# Nanobody substitutions against a polyhydroxyalkanoic acid system protein

A leucine flanked by a phenylalanine and another leucine marks a hydrophobic loop on the target, a polyhydroxyalkanoic acid system protein from Candidatus Accumulibacter. The starting nanobody meets this loop, a nearby arginine-proline pair and an acidic stretch at the end of a helix. All structures and binding outcomes here are computed rather than measured.

Target sequence: MSDINIRRQHGKTRADARSSAEHMASELKEEFDLDYAWNGDVMRFKRPGLTGELSLDDSEVTLHIHLGFLLFALKPTIEREVHRFFDENFPT

Starting nanobody: EVQLVESGGGLVQAGGSLRLSCAASGFTIRGFLATWYRQAPGKEREWVAAILGPDIIEYADSVKGRFTISRDNSKNTVYLQMNSLKPEDTAVYYCNVEDLRRLGPEGRYWGQGTQVTVSS

Modelled complex:
Amino acid sequence: MSDINIRRQHGKTRADARSSAEHMASELKEEFDLDYAWNGDVMRFKRPGLTGELSLDDSEVTLHIHLGFLLFALKPTIEREVHRFFDENFPT
Amino acid sequence: EVQLVESGGGLVQAGGSLRLSCAASGFTIRGFLATWYRQAPGKEREWVAAILGPDIIEYADSVKGRFTISRDNSKNTVYLQMNSLKPEDTAVYYCNVEDLRRLGPEGRYWGQGTQVTVSS
């Protein structure tokens, strides 16, 4: 099993951070065909071989993605794309 | 011409069994990730079983121990054996195949679905 973890100060209002998270989720859905849904301030992702969570508070965004063995061989590619989408929506 | 065609759906009583087939034509499914999804009316789709290779298989918790996915590359077909069926298994079942070497929607194919209805 493999994990991808990203934590960042977002520098946005909570509403803007949530909007950015929705945009990133739509990009991930297009690229990897995953489903997502909010439960409070946590967005959960899933598809065969991948689960994940994005958490927001007033200052930080945190992303955790867990890869199963169906997608293990693609970890370098998935990690690169996840970081790209994350950086585009939550720039430093 | 690329096509996936599901078959084997029908009406069955609770506790019964069905075997679904997903036959591919116009391409070879060897090496693709094959996934069975299901969708009940008014609900979001959910995956239930996925197979990438003989030893690389995953199931959703709701179907573990009851459903078995398999693939016969010589027949270019993916199967879903469904045992101990429950009314909550009622849905249209879709076959999806995905070329994991090609990210994005162009490497993904969907069948048109087959209805499974489980009566109590």

Numbering is sequential along each chain, not by an antibody scheme. Each trial is compared with the parent sequence, the best design up to that point.

## 1. Arg108Tyr

Binder Arg108, in CDR3, hydrogen-bonds to the backbone of target Glu30 and Glu31 and lies against Asp33. Tyrosine brings a large predicted loss, with no reliable docking. It probably cannot replace a positive, multiple hydrogen-bond donor at this acidic helix end.

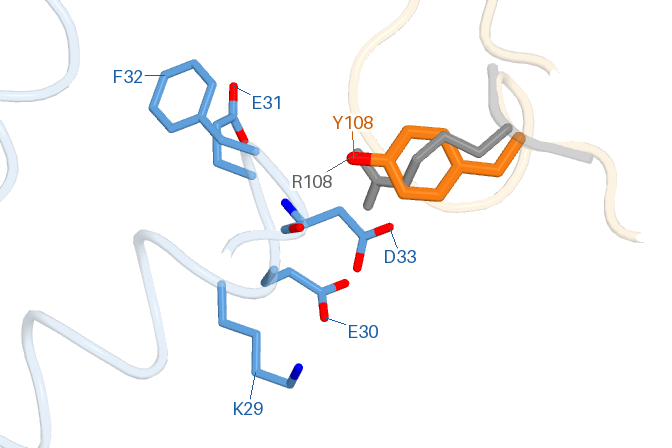
Arg108Tyr is overlaid on the parent pose near target Glu30, Glu31 and Asp33, with the old side chain gray, the new one orange and target residues blue. Each close-up shows one of several predicted models, with close polar atoms joined by dashes; some don't hold up in repeat predictions, and the text doesn't count them.

## 2. Asp55Thr and Leu100Asn

In the binder, CDR2 Asp55 grazes target Phe69, while CDR3 Leu100 rests against target Leu71 and Leu74. The pair is computed to be unfavorable, and the binding mode becomes uncertain. A polar amide between leucines is a plausible cause, though neither substitution is tested alone.

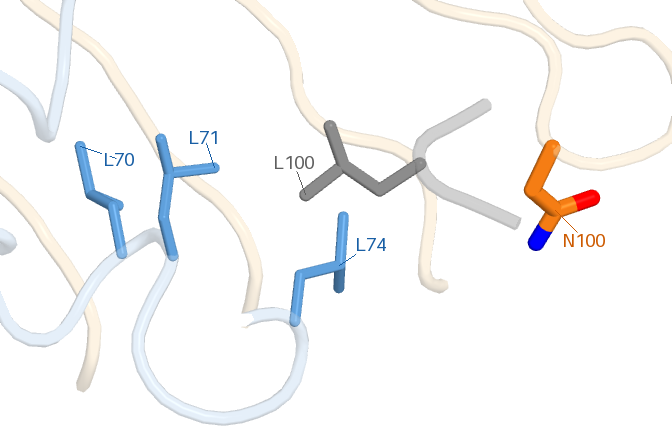
Leu100Asn is overlaid on the parent pose beside target Leu70, Leu71 and Leu74.

## 3. Ala50Val, Glu58Trp and Gly104Tyr

CDR2 Ala50 touches target Pro48, and CDR2 Glu58 lies against target Phe69 and Leu70. In CDR3, Gly104 makes a backbone-to-backbone hydrogen bond with target Glu31. A large predicted loss follows, leaving no trustworthy pose. Every substitution adds bulk, so crowding is possible, but its source is unresolved.

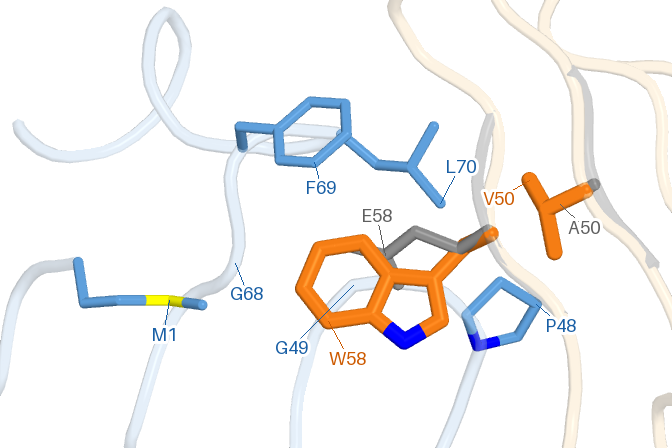
Glu58Trp and Ala50Val are overlaid on the parent pose near target Pro48, Phe69 and Leu70.

## 4. Leu103Trp

CDR3 Leu103 contacts target Phe32. Tryptophan gives a predicted gain and is carried forward. It retains Phe32 and also reaches target Glu31, Leu74 and Ile78, although binder Ala50 loses touch with target Pro48. The broad indole ring probably covers more of the nonpolar surface between the helices.

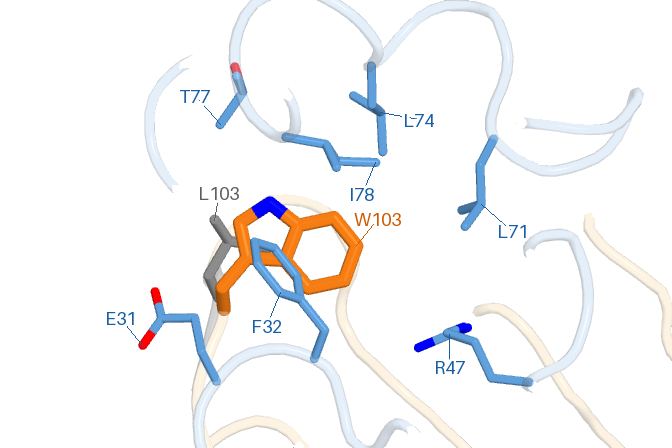
Leu103Trp is shown with target Glu31, Phe32, Leu74 and Ile78.

## 5. Trp103Arg and Gly107Ser

Binder Trp103 spans target Glu31, Phe32, Leu74 and Ile78, while CDR3 Gly107 has no lasting contact. Together the substitutions are computed to be unfavorable. Arg103 still touches Phe32 and forms salt bridges with target Glu31 and Glu81, but leaves Leu74 and Ile78. Ser107 stays clear of the target. The new charge pairs apparently fail to repay the lost hydrophobic packing.

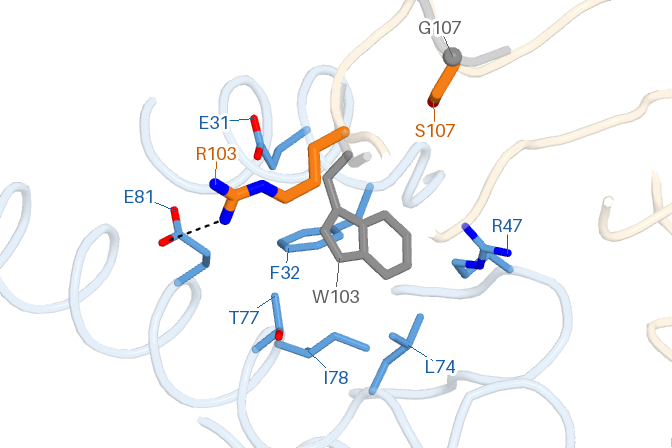
Trp103Arg and Gly107Ser are shown with target Glu31, Phe32, Ile78 and Glu81.

## 6. Ile56Val

CDR2 Ile56 sits against target Phe69 and Leu70. Valine leaves predicted binding essentially unchanged, and the parent sequence stays. Both contacts survive, suggesting that isoleucine's extra carbon adds little.

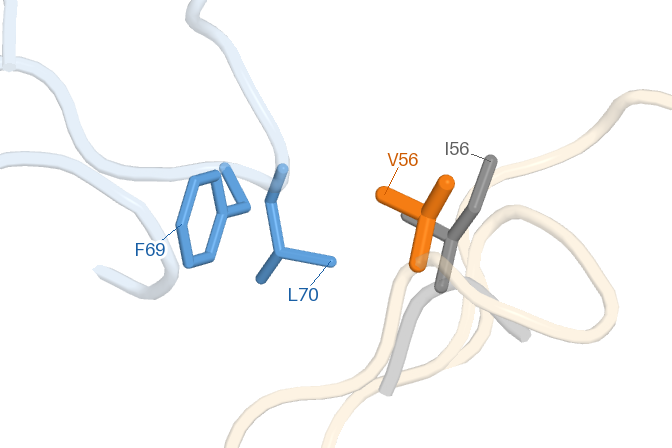
Ile56Val is shown beside target Phe69 and Leu70.

## 7. Gly104Asn

Binder Gly104 hydrogen-bonds through its backbone to target Glu31. The result with asparagine is a predicted loss. Asn104 only brushes target Glu30 and Glu31, the hydrogen bond disappears, and framework Arg45 loses its salt bridge with target Asp33. Glycine probably permits a close approach that a side chain hinders, which would also fit trial 3.

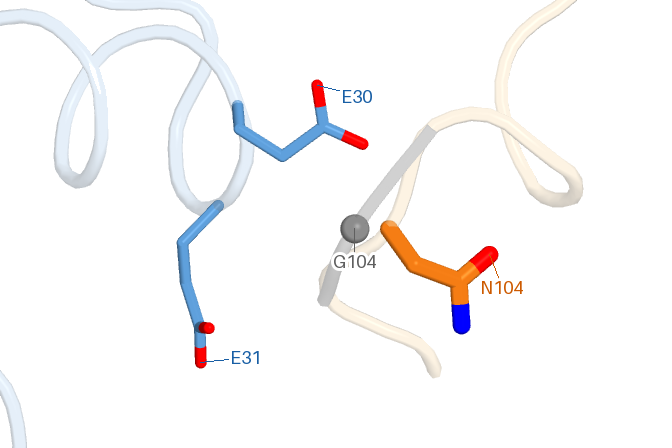
Gly104Asn is shown beside target Glu30 and Glu31.

## 8. Leu100Ile and Pro105Thr

In CDR3, Leu100 contacts target Leu71 and Leu74, and Pro105 rests on target Glu30. This combination is computed to be unfavorable. Ile100 keeps both leucine contacts, whereas Thr105 hardly reaches Glu30. Losing proline's rigidity may loosen the loop, but a poorer fit of isoleucine cannot be excluded.

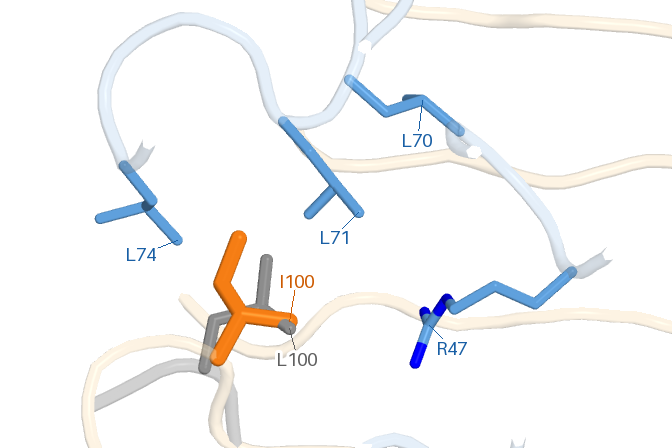
Leu100Ile is shown with target Leu70, Leu71 and Leu74.

## 9. Leu52Arg, Ile56Val and Arg101Asp

CDR2 Leu52 only grazes target Leu70 in the current parent sequence, binder Ile56 contacts target Phe69 and Leu70, and CDR3 Arg101 has no stable partner. The set yields a predicted gain, and all three are kept.

Arg52 lies along Leu70 and hydrogen-bonds to its backbone. Val56 preserves the isoleucine's contacts, Asp101 has no partner, and binder Arg45 loses a salt bridge it had formed with target Asp35. Valine alone is neutral in trial 6, so the new hydrogen bond is a likely explanation, though the charge reversal at 101 may contribute.

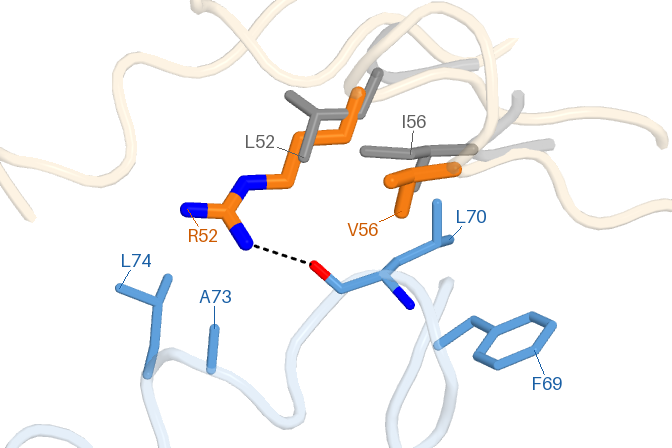
Ile56Val and Leu52Arg are shown beside target Phe69 and Leu70.

## 10. Gly107Ser

Binder Gly107 makes no persistent target contact. Serine is computed to be about neutral and is not adopted. It makes no contact either, although binder Arg45 no longer sits near the like-charged target Lys29. This tolerance points to Trp103Arg as the likely cause of the loss in trial 5.

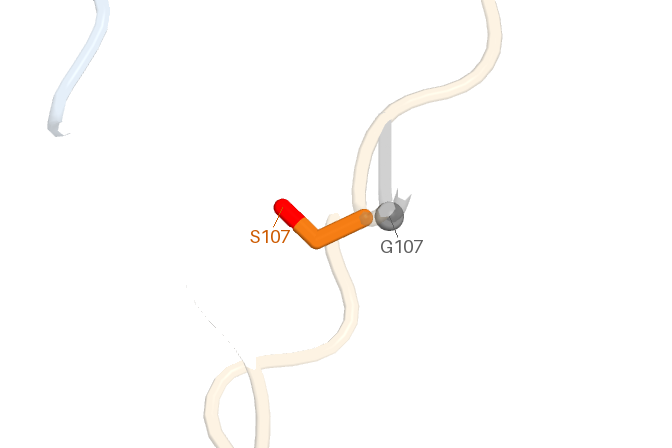
Gly107Ser is shown with no target residue close enough to draw.

## 11. Ile57Trp

CDR2 Ile57 lightly touches target Phe69 and Leu70. With tryptophan, the prediction hardly moves, so isoleucine remains. Trp57 merely skims Leu70, suggesting that this position is poorly placed to bury a larger ring.

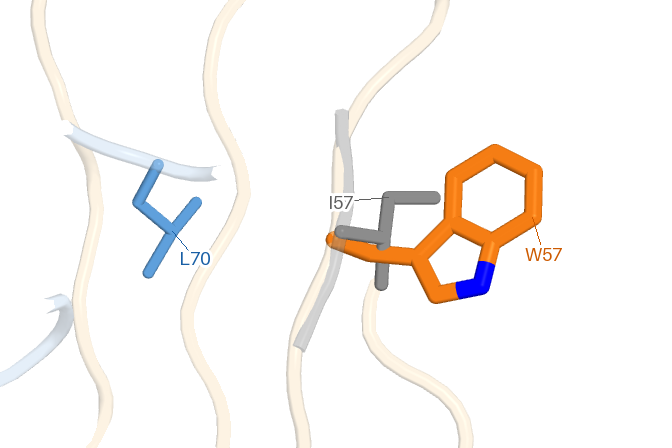
Ile57Trp is shown near target Leu70.

## 12. Phe32Lys and Trp103Arg

The binder's own Phe32, in CDR1, has no steady contact, while Trp103 now covers target Glu31, Phe32 and Ile78. The outcome is a predicted loss. Lys32 finds no partner, and Arg103 trades the tryptophan's contacts for a salt bridge with target Glu81, close to the positive target Arg84. As in trial 5, lost aromatic packing is the likely cost, although the lysine's effect is not isolated.

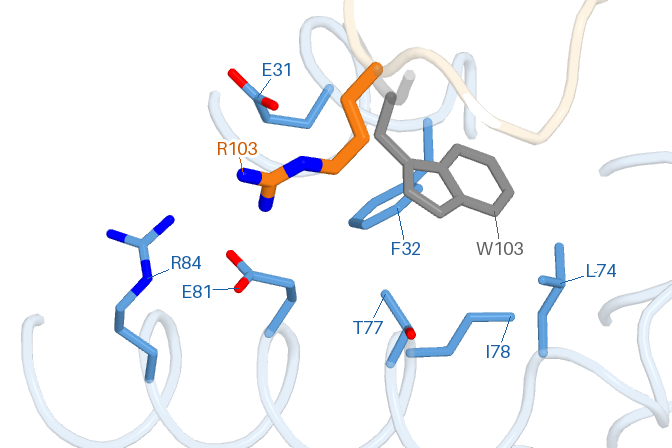
Trp103Arg is shown with target Phe32, Ile78, Glu81 and Arg84.

## 13. Val56Ile, Glu58Arg and Leu100Phe

Binder Val56 contacts target Phe69 and Leu70, Glu58 contacts target Leu70, and Leu100 contacts target Leu71 and Leu74. The set is computed to be strongly unfavorable, with no dependable pose. Isoleucine at 56 is tolerated in earlier designs, so suspicion falls on the charge reversal at 58, the bulkier ring at 100, or both.

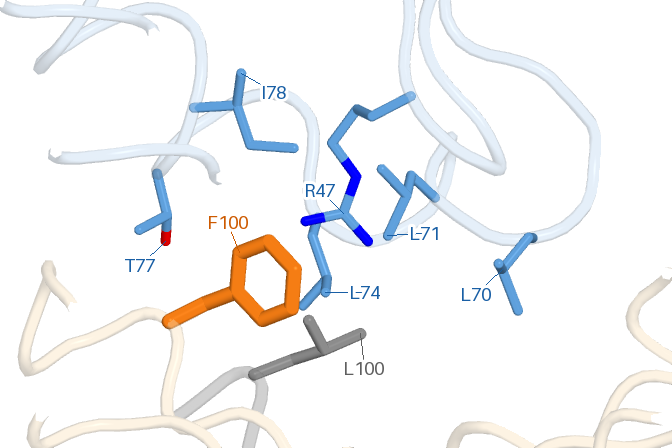
Leu100Phe is shown near target Arg47, Leu71 and Leu74.

## 14. Thr35Ser

CDR1 Thr35 rests against target Pro48. Removing its methyl group produces a predicted loss. Ser35 makes no stable contact, framework Tyr37 also leaves Pro48, and binder Arg45 moves away from target Lys29. The methyl probably helps seat the proline against the nanobody.

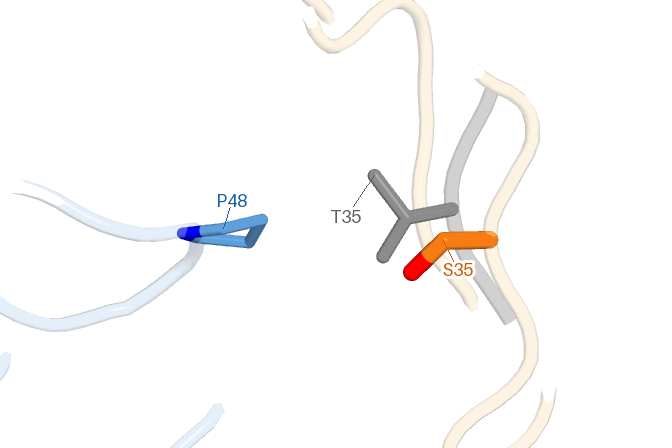
Thr35Ser is shown beside target Pro48.

## 15. Val56Asp and Glu98Pro

Binder Val56 lies against target Phe69 and Leu70, and CDR3 Glu98 forms a salt bridge with target Arg47. The predicted loss is large, and no convincing complex emerges. Aspartate would put a charge against hydrophobic side chains, while proline removes the salt bridge and may distort CDR3. Either could be responsible.

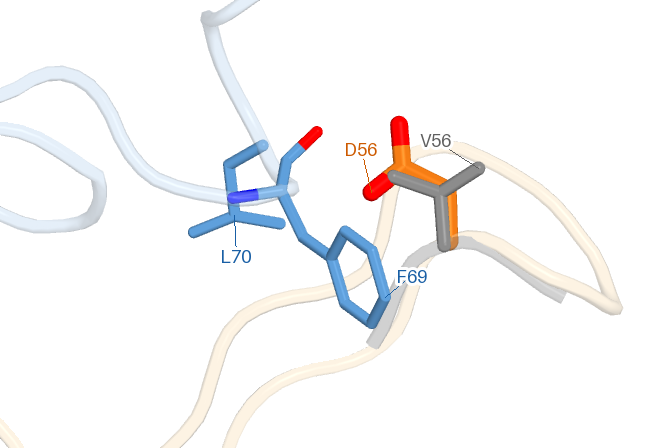
Val56Asp is overlaid on the parent pose beside target Phe69 and Leu70.

## 16. Arg30Ser and Pro54Asp

Neither CDR1 Arg30 nor CDR2 Pro54 contacts the target consistently. The pair is computed to be favorable and is carried forward. The new residues also lack steady contacts, but binder Arg45 gains a hydrogen bond to the backbone of target Asp33, along with packing and a salt bridge to target Asp35. Altered loop shape or net charge may act indirectly; the local contacts do not explain the result.

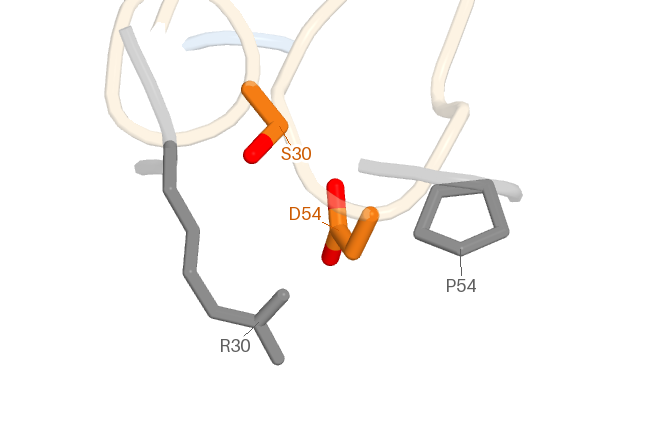
Arg30Ser and Pro54Asp are shown with no target residue close enough to draw.

## What this target wants from a binder

The best design comes from trial 16 and carries Arg30Ser, Leu52Arg, Pro54Asp, Ile56Val, Arg101Asp and Leu103Trp. It shows a large predicted gain over the start, with a confidently modelled interface.

Final nanobody: EVQLVESGGGLVQAGGSLRLSCAASGFTISGFLATWYRQAPGKEREWVAAIRGDDVIEYADSVKGRFTISRDNSKNTVYLQMNSLKPEDTAVYYCNVEDLDRWGPEGRYWGQGTQVTVSS

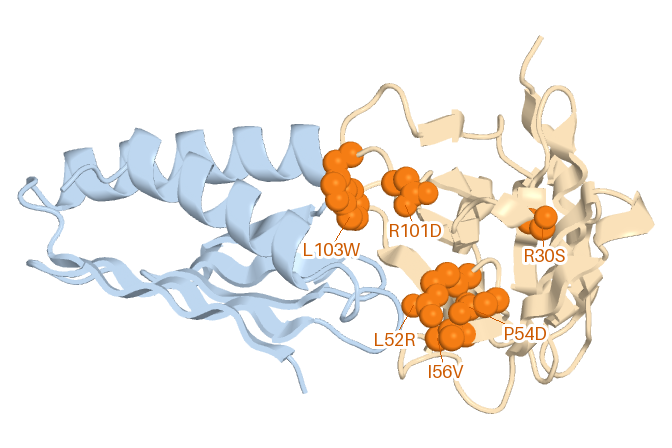
The final complex shows the target in pale blue and the binder in pale orange, with side chains that differ from the start as orange spheres.

The predictions favor well-fitted nonpolar cover for the target's hydrophobic surfaces. Binder Trp103 covers target Phe32 and Ile78, and Leu100 meets target Leu71 and Leu74. Around target Leu70 sit binder Leu33, Glu58 and either valine or isoleucine at 56, with Arg52 hydrogen-bonding to the loop backbone. Binder Thr35, Tyr37 and Trp47 surround target Pro48, where even the threonine's methyl appears to matter.

At the acidic stretch, the predictions favor arginine at binder position 108 and glycine at 104, both bonding to the target backbone. The best model also pairs binder Arg45 with target Asp33 and Asp35, and binder Glu98 with target Arg47. Positions 57 and 107 tolerate the substitutions tried.

The predictions argue against tyrosine at 108, added side chains at 104, serine at 35 and trading Trp103 for salt bridges. Replacing Glu58, Glu98, Leu100 or Pro105, or putting a charge at 56, also looks risky, though that evidence comes only from combined substitutions.